The site on the RapGH repressor from Eubacteriales posed a problem of mixed chemistry. Small aliphatic side chains on one helix offered a modest nonpolar surface, while a second helix and its adjoining loop set arginines and a lysine close to a glutamate. An antibody Fv had to cover the first region while accommodating both signs of charge in the second. All structures and outcomes described here were computed, not measured, with each effect resting on how a structure prediction rated the interface.

The target sequence was: MDDATLAVVIGDNIRKYRERANLTQGQLAEQAGVGTAFISRVERGEKMMKLKTLYAIADALQVGFDALVYQEHHNVSSQNIIKMLSNKSPEFISGVEQLVRVCIDQFDKEDL

The starting Fv was: VH: EVQLVESGGGLIQPGGSLRLSCAASGLDFRYSNFSWVRQAPGKGLEWVSVIFHNGNTDYADSVKGRFTISRDNSKNTLYLQMNSLRAEDTAVYYCARTLYNDFSWGQGTLVTVSS VL: DIQMTQSPSSLSASVGDRVTITCQASQDIDDSVNWYQQKPGKAPKLLIYDASKLQTGVPSRFSGSGSGTDFTFTISSLQPEDIATYYCQQEGEERWTFGQGTRLEIK

The predicted pose of the binder on its target:
């Protein structure tokens, strides 16, 4: 993922969670200790931020970094899988990971 | 190398319609935001419209309701549909990519609105 | 909308002179200012972004400074090829505005 694409993904996520929190760009900016123009540019994918600033925004929005830096999956089944694994041993989780790799190899390559 | 190439300019009478195109290459069009900017002969730069990667749009007050910006991601092409043209719309029209750390401009296409 | 007031509207200077152009924004826009050079018949060329950052391939005699509302663009030693019109542009919001432009001539 190049820098421009990452900026767009982060910006889209920040806008999404800000709107869910019923915050204006100015209100988020104040809580994160940045200017309103900075938030506006970030949300447009036109500004990359330092890790410290991303932390402040994530904290203001009450979300984790994963919510801001990864594309959200609108797949309820993915969330259910995460929940199913929450109390499993490392060995169990490693086995599940290997099964997922097999599925990706067999079904996601668009091979016959 | 990012390239933006405008086309579709020409001479049109007041009240007429014209559609501009901007062909883009050397970039990921799906994740790019684009603006149209115009410059009347001998005058400064004036922002016209923006379209974001998610399809959201905005317009300068002087063109709102008459111009429509659009994009076709399958053709890597940006459009500006201009209706109800006025003499004041006479300008060179530039398309520009609006992502951080990469501001690319086309060479422009001339639109002349004259009776 | 955010207004950008650019001055002067034109200026004439000699090769080797230090040239200064200013823009004032109608509200605080942090460092959200770009500076462009435009030669006749050509598209604008980005020189400075984020108020002070030099675009790749742009000579180091060009610089920018400022934050908030007051911004300055400087050519440290004017060269003959710097004859152009210069524009500031704000991107503190999605609705861009440009300064009026400064036509730079060599004496």
């Amino acid at each position: 993922m190049d820098d421009a694409t990452l900026a767009v993904v982060i910006g889209d996520n920040i806008r999404k969670y800000r709107e869910r929190a019923n915050l204006t760009q100015g209100q988020l900016a104040e809580q994160a200790g940045v200017g309103t123009a900075f938030i506006s540019r970030v949300e447009r994918g036109e500004k990359m931020m330092k890790l410290k600033t991303l932390y402040a925004i994530a904290d203001a929005l009450q979300v984790g970094f994963d919510a801001l830096v990864y594309q959200e999956h609108h797949n309820v089944s993915s969330q259910n899988i995460i929940k199913m694994l929450s109390n499993k041993s490392p060995e169990f989780i490693s086995g599940v990971e290997q099964l997922v790799r097999v599925c990706i190899d067999q079904f996601d390559k668009e091979d016959l | 190398e990012v390239q933006l190439v405008e086309s579709g300019g020409g001479l049109i009478q007041p009240g007429g319609s014209l559609r501009l195109s901007c062909a883009a290459s050397g970039l990921d069009f799906r994740y790019s935001n684009f603006s149209w900017v115009r410059q009347a002969p001998g005058k400064g730069l004036e922002w016209v419209s923006v379209i974001f990667h998610n399809g959201n749009t905005d317009y300068a007050d002087s063109v709102k309701g008459r111009f429509t910006i659009s994009r076709d991601n399958s053709k890597n092409t940006l459009y500006l549909q201009m209706n109800s043209l006025r003499a004041e719309d006479t300008a060179v029209y530039y398309c520009a990519r609006t992502l951080y750390n990469d501001f690319s401009w086309g060479q422009g296409t001339l639109v002349t609105v004259s009776s | 909308d955010i207004q950008m007031t650019q001055s002067p509207s034109s200026l004439s200077a000699s090769v080797g002179d230090r040239v200064t152009i200013t823009c004032q924004a109608s509200q605080d826009i942090d460092d959200s200012v770009n500076w462009y050079q435009q030669k006749p018949g050509k598209a604008p060329k980005l020189l400075i972004y984020d108020a002070s950052k030099l675009q790749t391939g742009v000579p180091s005699r060009f610089s920018g400074s400022g934050s908030g509302t007051d911004f300055t663009f400087t050519i440290s030693s004017l060269q003959p090829e710097d004859i152009a019109t210069y524009y500031c542009q704000q991107e503190g919001e999605e609705r861009w505005t440009f300064g009026q432009g400064t036509r730079l001539e060599i004496k």

Residues are numbered sequentially along each chain, not by an antibody convention. In the starting model, the heavy chain covered the helical face bearing target A4, A7, V8 and D12 and reached across to R44 and the G45–M48 loop. The light chain presented acidic side chains to target R41 and K47. Each step was made on, and compared with, the best design so far, called the template.

The first step combined heavy-chain H53→W with heavy-chain L99→E, and the variant ranked far lower. H53, in CDR-H2, had rested against target V8 and D12 and hydrogen-bonded to D12, while L99, in CDR-H3, had lain against A4. The variant could not be placed reliably, so its contacts were unknown. A bulky indole may have fitted poorly where the imidazole sat, or a carboxylate may have been unwelcome beside alanine, but the two effects could not be separated. Neither replacement was kept.

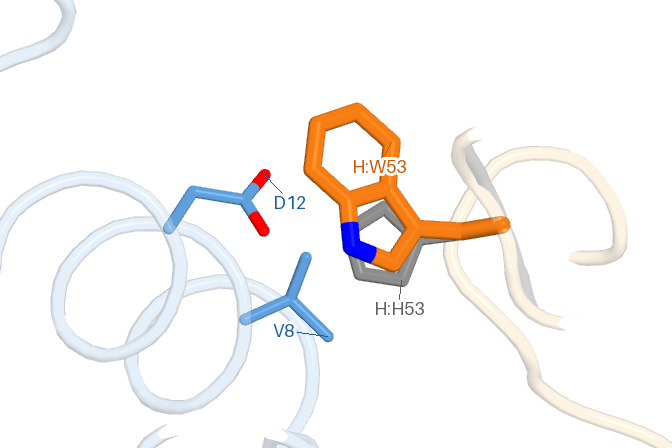
Heavy-chain H53→W near target V8 and D12, with the variant laid onto the earlier pose, the old side chain gray, the new one orange and target residues blue. Only one of the repeated predictions is pictured each time, with dashes for its possible hydrogen bonds; the text counts only contacts that most of the models share.

Light-chain S32→D, in CDR-L1, was predicted to be strongly deleterious. The serine had lain against target R41 and hydrogen-bonded to it, and the variant yielded no trustworthy binding mode. An acid beside an arginine might seem attractive, but light-chain D31, D50 and E91 already paired with R41. Another carboxylate probably crowded negative charge into a space suited to a small neutral group. The serine stayed.

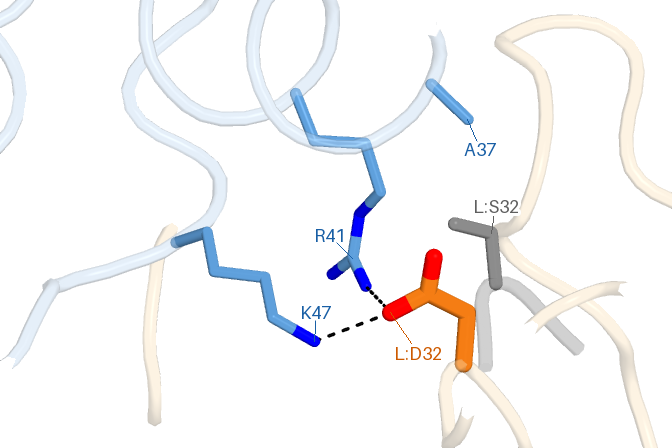
Light-chain S32→D beside target A37, R41 and K47.

Heavy-chain L99→G left the ranking essentially unchanged. The leucine's contact with target A4 disappeared, and glycine only grazed G45 and E46. Heavy-chain T98 also lost its hydrogen bond to E46, and light-chain S32 its packing against R41. The leucine therefore seemed dispensable, although tolerating its removal did not show that a charge would be tolerated there. The template retained L99.

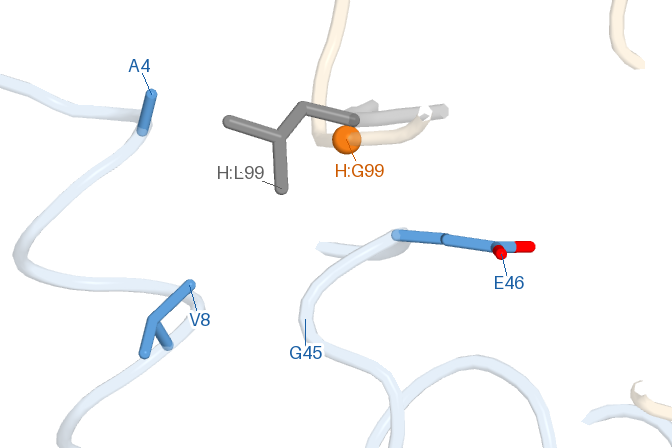
Heavy-chain L99→G with target A4, V8, G45 and E46.

With heavy-chain F52→Y and light-chain D50→E together, the design came out behind in the prediction. F52, in CDR-H2, had packed against target R44, and D50, in CDR-L2, had formed salt bridges with R41 and K47. The new complex was too uncertain for its contacts to be read. Both replacements were conservative, adding only a hydroxyl and a methylene, which suggested a tight geometric requirement at one position or both. The pair was discarded.

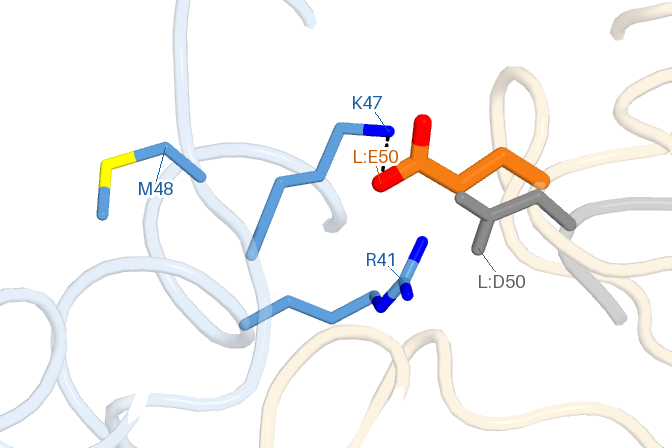
Light-chain D50→E near target R41, K47 and M48.

The next step paired heavy-chain Y31→I with heavy-chain Y100→F, and the design was predicted to bind more tightly. In CDR-H1, Y31 had lain on target T5 and V8 and hydrogen-bonded to Q71, whereas isoleucine packed against A4. In CDR-H3, F100 kept the tyrosine's contacts with D3, A7, K47 and M48, added A4 and no longer packed on E46. Both new side chains thus met the same alanine, plausibly giving it a better nonpolar cover, though this step alone could not apportion the gain. Both entered the template.

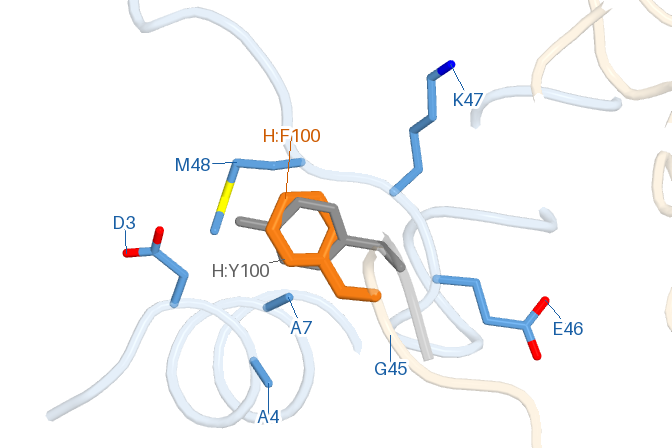
Heavy-chain Y100→F among target D3, A4, A7 and G45–M48.

Light-chain E93→S, in CDR-L3, was predicted to be neutral. Glutamate and serine alike made only glancing contact with target S40 and R44. The acid had formed no salt bridge with the arginine, so its removal presumably cost little. The template was unchanged.

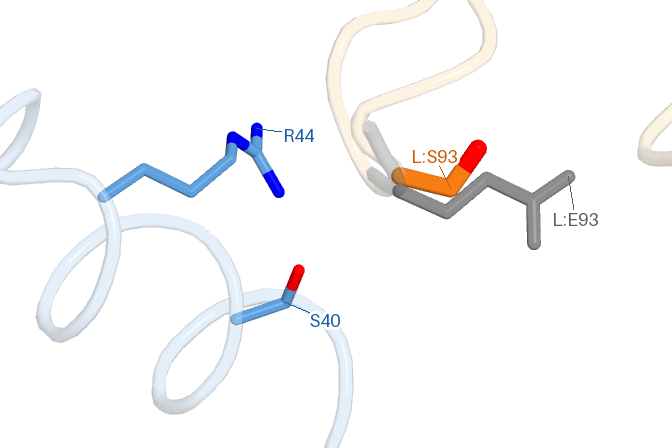
Light-chain E93→S near target S40 and R44.

Light-chain D50→Y ranked lower. The salt bridges to target R41 and K47 gave way to a hydrogen bond from tyrosine to the backbone of E46. A neutral aromatic residue was apparently a poor substitute for a carboxylate serving both cations. The earlier glutamate variant was consistent with a need for the short reach of aspartate as well, though its accompanying replacement left that unproven. D50 was retained.

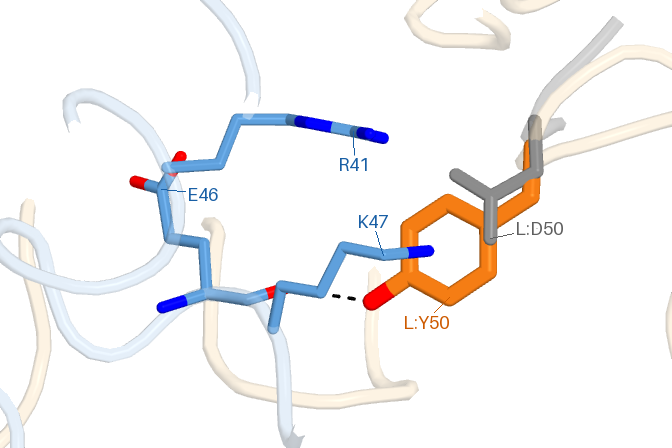
Light-chain D50→Y with target R41, E46 and K47.

For light-chain D31→E, the prediction showed no appreciable difference. The aspartate, in CDR-L1, had also bridged to target R41 and K47, while the longer glutamate merely brushed R41. These salt bridges evidently mattered less than those of D50, perhaps because D50 still compensated both charges or because the glutamate kept a negative charge nearby. The replacement was not adopted.

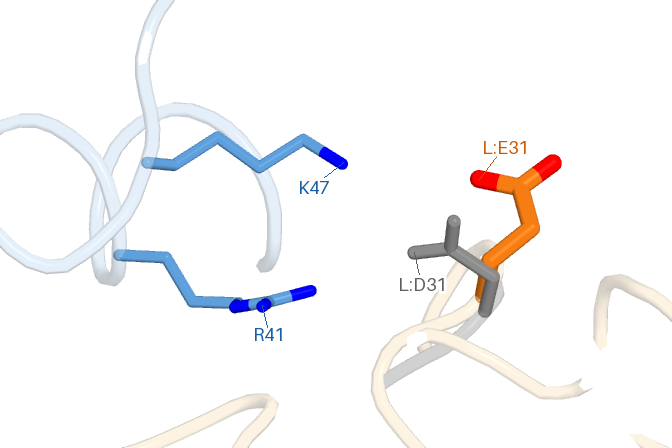
Light-chain D31→E beside target R41 and K47.

Heavy-chain N56→R, in CDR-H2, came out ahead in the prediction. Asparagine had scarcely reached target R15, whereas arginine packed against it, despite bringing like charges together. Heavy-chain F100 also gained contact with E46. Arginines can associate through their flat guanidinium groups and aliphatic stems, so the added contact may have outweighed the repulsion. R56 was carried into the template.

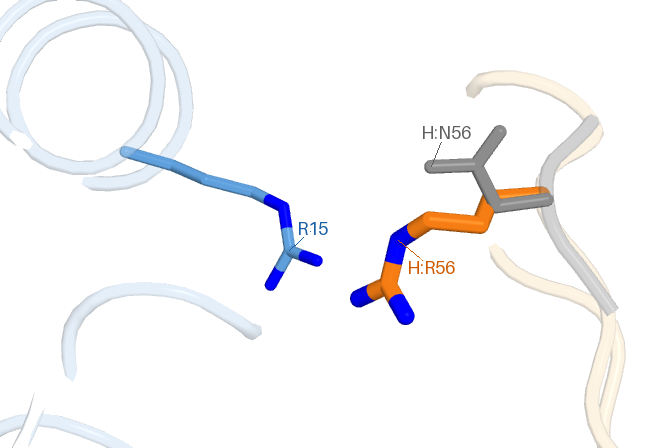
Heavy-chain N56→R next to target R15.

Combining heavy-chain R56→K with light-chain G92→P gave a design predicted to bind far more weakly. R56 had packed on target R15, and G92, in CDR-L3, had lightly touched A37, S40 and R44. No dependable pose emerged for the variant. Lysine would keep the repulsion without the flat guanidinium surface, and proline would restrict the backbone and remove its amide hydrogen. Either could have been responsible, and both were dropped.

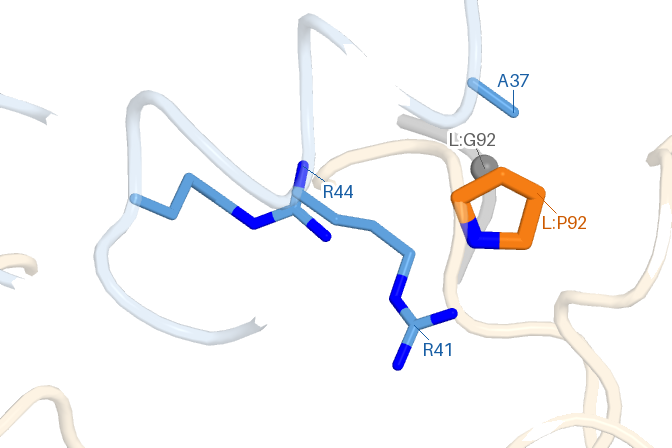
Light-chain G92→P near target A37, R41 and R44.

Heavy-chain F100→L ranked about level with the template. Like phenylalanine, leucine packed on target D3, A4 and A7. It exchanged contact with E46 for contact with K47 and made a main-chain hydrogen bond to the backbone of G45. The position appeared to accept a sizeable hydrophobic group whether or not it was aromatic. F100 remained.

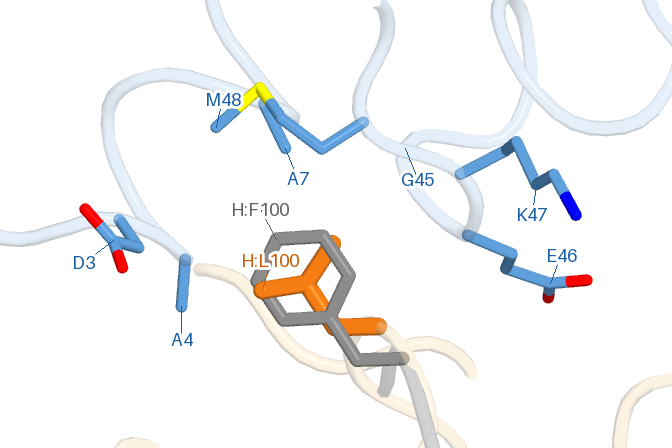
Heavy-chain F100→L among target D3, A4, A7 and G45–M48.

The predicted effect of heavy-chain I31→T was negligible. Isoleucine had packed against target A4, while threonine only skimmed A4, T5 and V8. Elsewhere, heavy-chain N54 gained a hydrogen bond to D12, heavy-chain D28 approached the like-charged D2, heavy-chain T98 traded its hydrogen bond to E46 for packing, and light-chain D31 lost its salt bridge to K47. These shifts may have offset one another, but close packing from position 31 did not appear essential. Isoleucine was kept.

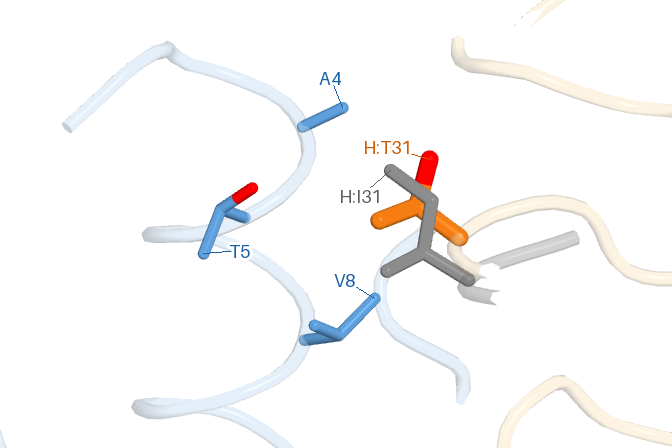
Heavy-chain I31→T with target A4, T5 and V8.

Heavy-chain F52→M came out neither ahead nor behind. Methionine packed against target R44 as phenylalanine had, suggesting that a flexible nonpolar chain could cover the arginine as well as a ring. Light-chain G92 gained a backbone hydrogen bond to S40, while heavy-chain F100 lost contact with E46. The template kept F52.

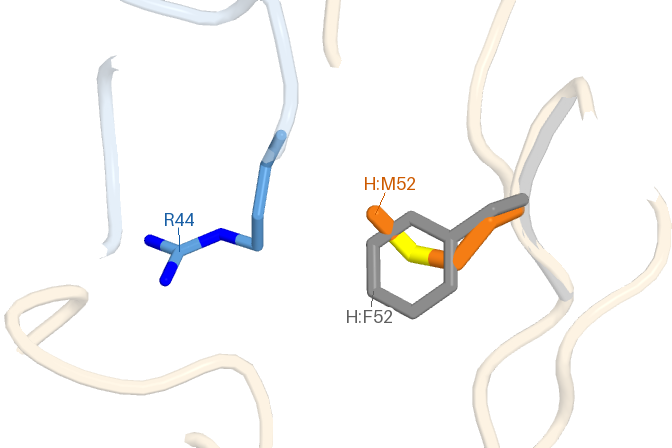
Heavy-chain F52→M against target R44.

The reversion heavy-chain F100→Y was predicted to be neutral. Tyrosine retained the contacts with target D3, A4, A7 and E46 and added K47 and M48, while light-chain S32 lost its hydrogen bond to R41. Since the hydroxyl made little difference, the earlier paired gain probably owed more to heavy-chain Y31→I, although the template had since acquired R56. Given the threonine result, a smaller side chain at position 31 may have mattered more than any particular contact. F100 stayed in place.

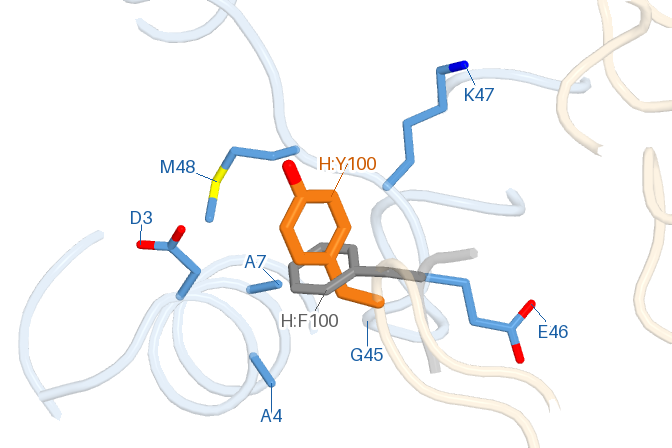
Heavy-chain F100→Y among target D3, A4, A7 and G45–M48.

Light-chain E91→I, in CDR-L3, was predicted to be beneficial. The glutamate had formed a salt bridge with target R41 but had also sat close to the negative charge of E46. Isoleucine gave up both electrostatic interactions while preserving the packing on R41 and the backbone hydrogen bond to R44. Heavy-chain N33 and T98 lost hydrogen bonds to E46, with T98 packing against it instead. Relief of repulsion probably outweighed the lost polar contacts, especially as light-chain D50 still paired with R41. I91 joined the template.

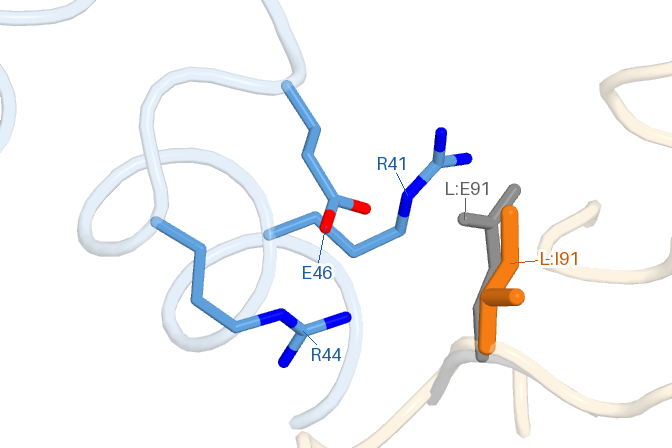
Light-chain E91→I with target R41, R44 and E46.

On this new template, light-chain E93→S ranked much the same as its parent. Both residues again lay at the fringe of target S40 and R44, so removing the acid at position 91 had apparently not made this one more important. E93 was left in place.

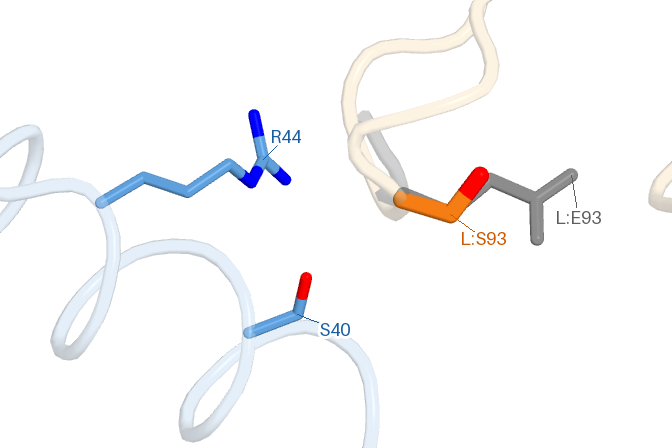
Light-chain E93→S near target S40 and R44, in the design carrying light-chain I91.

Light-chain E94→D, also in CDR-L3, made no real difference to the prediction. Glutamate had been in marginal contact with target S40 and R44, whereas aspartate formed a salt bridge with R44. The contacts did not explain the lack of gain, though an ion pair at the edge of an interface may barely repay the cost of displacing water. The replacement was not taken forward.

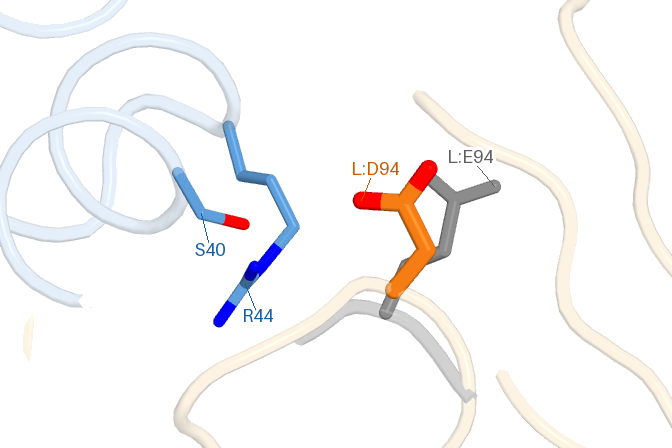
Light-chain E94→D near target S40 and R44.

The best design overall carried heavy-chain Y31→I, N56→R and Y100→F together with light-chain E91→I. It ranked far higher than the starting Fv, and its interface was predicted with confidence.

Its sequence was: VH: EVQLVESGGGLIQPGGSLRLSCAASGLDFRISNFSWVRQAPGKGLEWVSVIFHNGRTDYADSVKGRFTISRDNSKNTLYLQMNSLRAEDTAVYYCARTLFNDFSWGQGTLVTVSS VL: DIQMTQSPSSLSASVGDRVTITCQASQDIDDSVNWYQQKPGKAPKLLIYDASKLQTGVPSRFSGSGSGTDFTFTISSLQPEDIATYYCQQIGEERWTFGQGTRLEIK

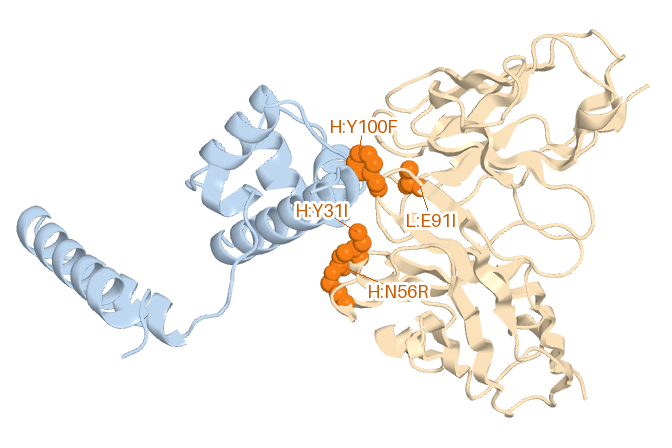
The final complex, with the target pale blue, the binder pale orange and side chains differing from the start shown as orange spheres.

Taken together, the predictions favored a sizeable hydrophobic side chain at heavy-chain 100, between target A4, A7 and the E46–M48 loop, with phenylalanine, tyrosine and leucine all serving. They favored nonpolar cover for R44 from phenylalanine or methionine at heavy-chain 52, arginine at heavy-chain 56 against R15, and probably a residue smaller than tyrosine at heavy-chain 31. Heavy-chain H53, against V8 and D12, persisted in the best design, as did hydrogen bonds involving the backbone at heavy-chain 33 and light-chain 30, 91 and 92, though their separate contributions were not established.

Around target R41 and K47, the predictions favored carefully placed charge: aspartate at light-chain 50, a small neutral serine at light-chain 32, and nonpolar isoleucine at light-chain 91, where an acid had lain close to E46. Heavy-chain 99 and light-chain 31, 93 and 94 tolerated the single replacements tried. The changes to avoid were an extra acid at light-chain 32 and loss of the carboxylate at light-chain 50. Tryptophan at heavy-chain 53, glutamate at heavy-chain 99 or light-chain 50, tyrosine at heavy-chain 52, lysine at heavy-chain 56 and proline at light-chain 92 remained suspect, having appeared only in pairs that ranked lower.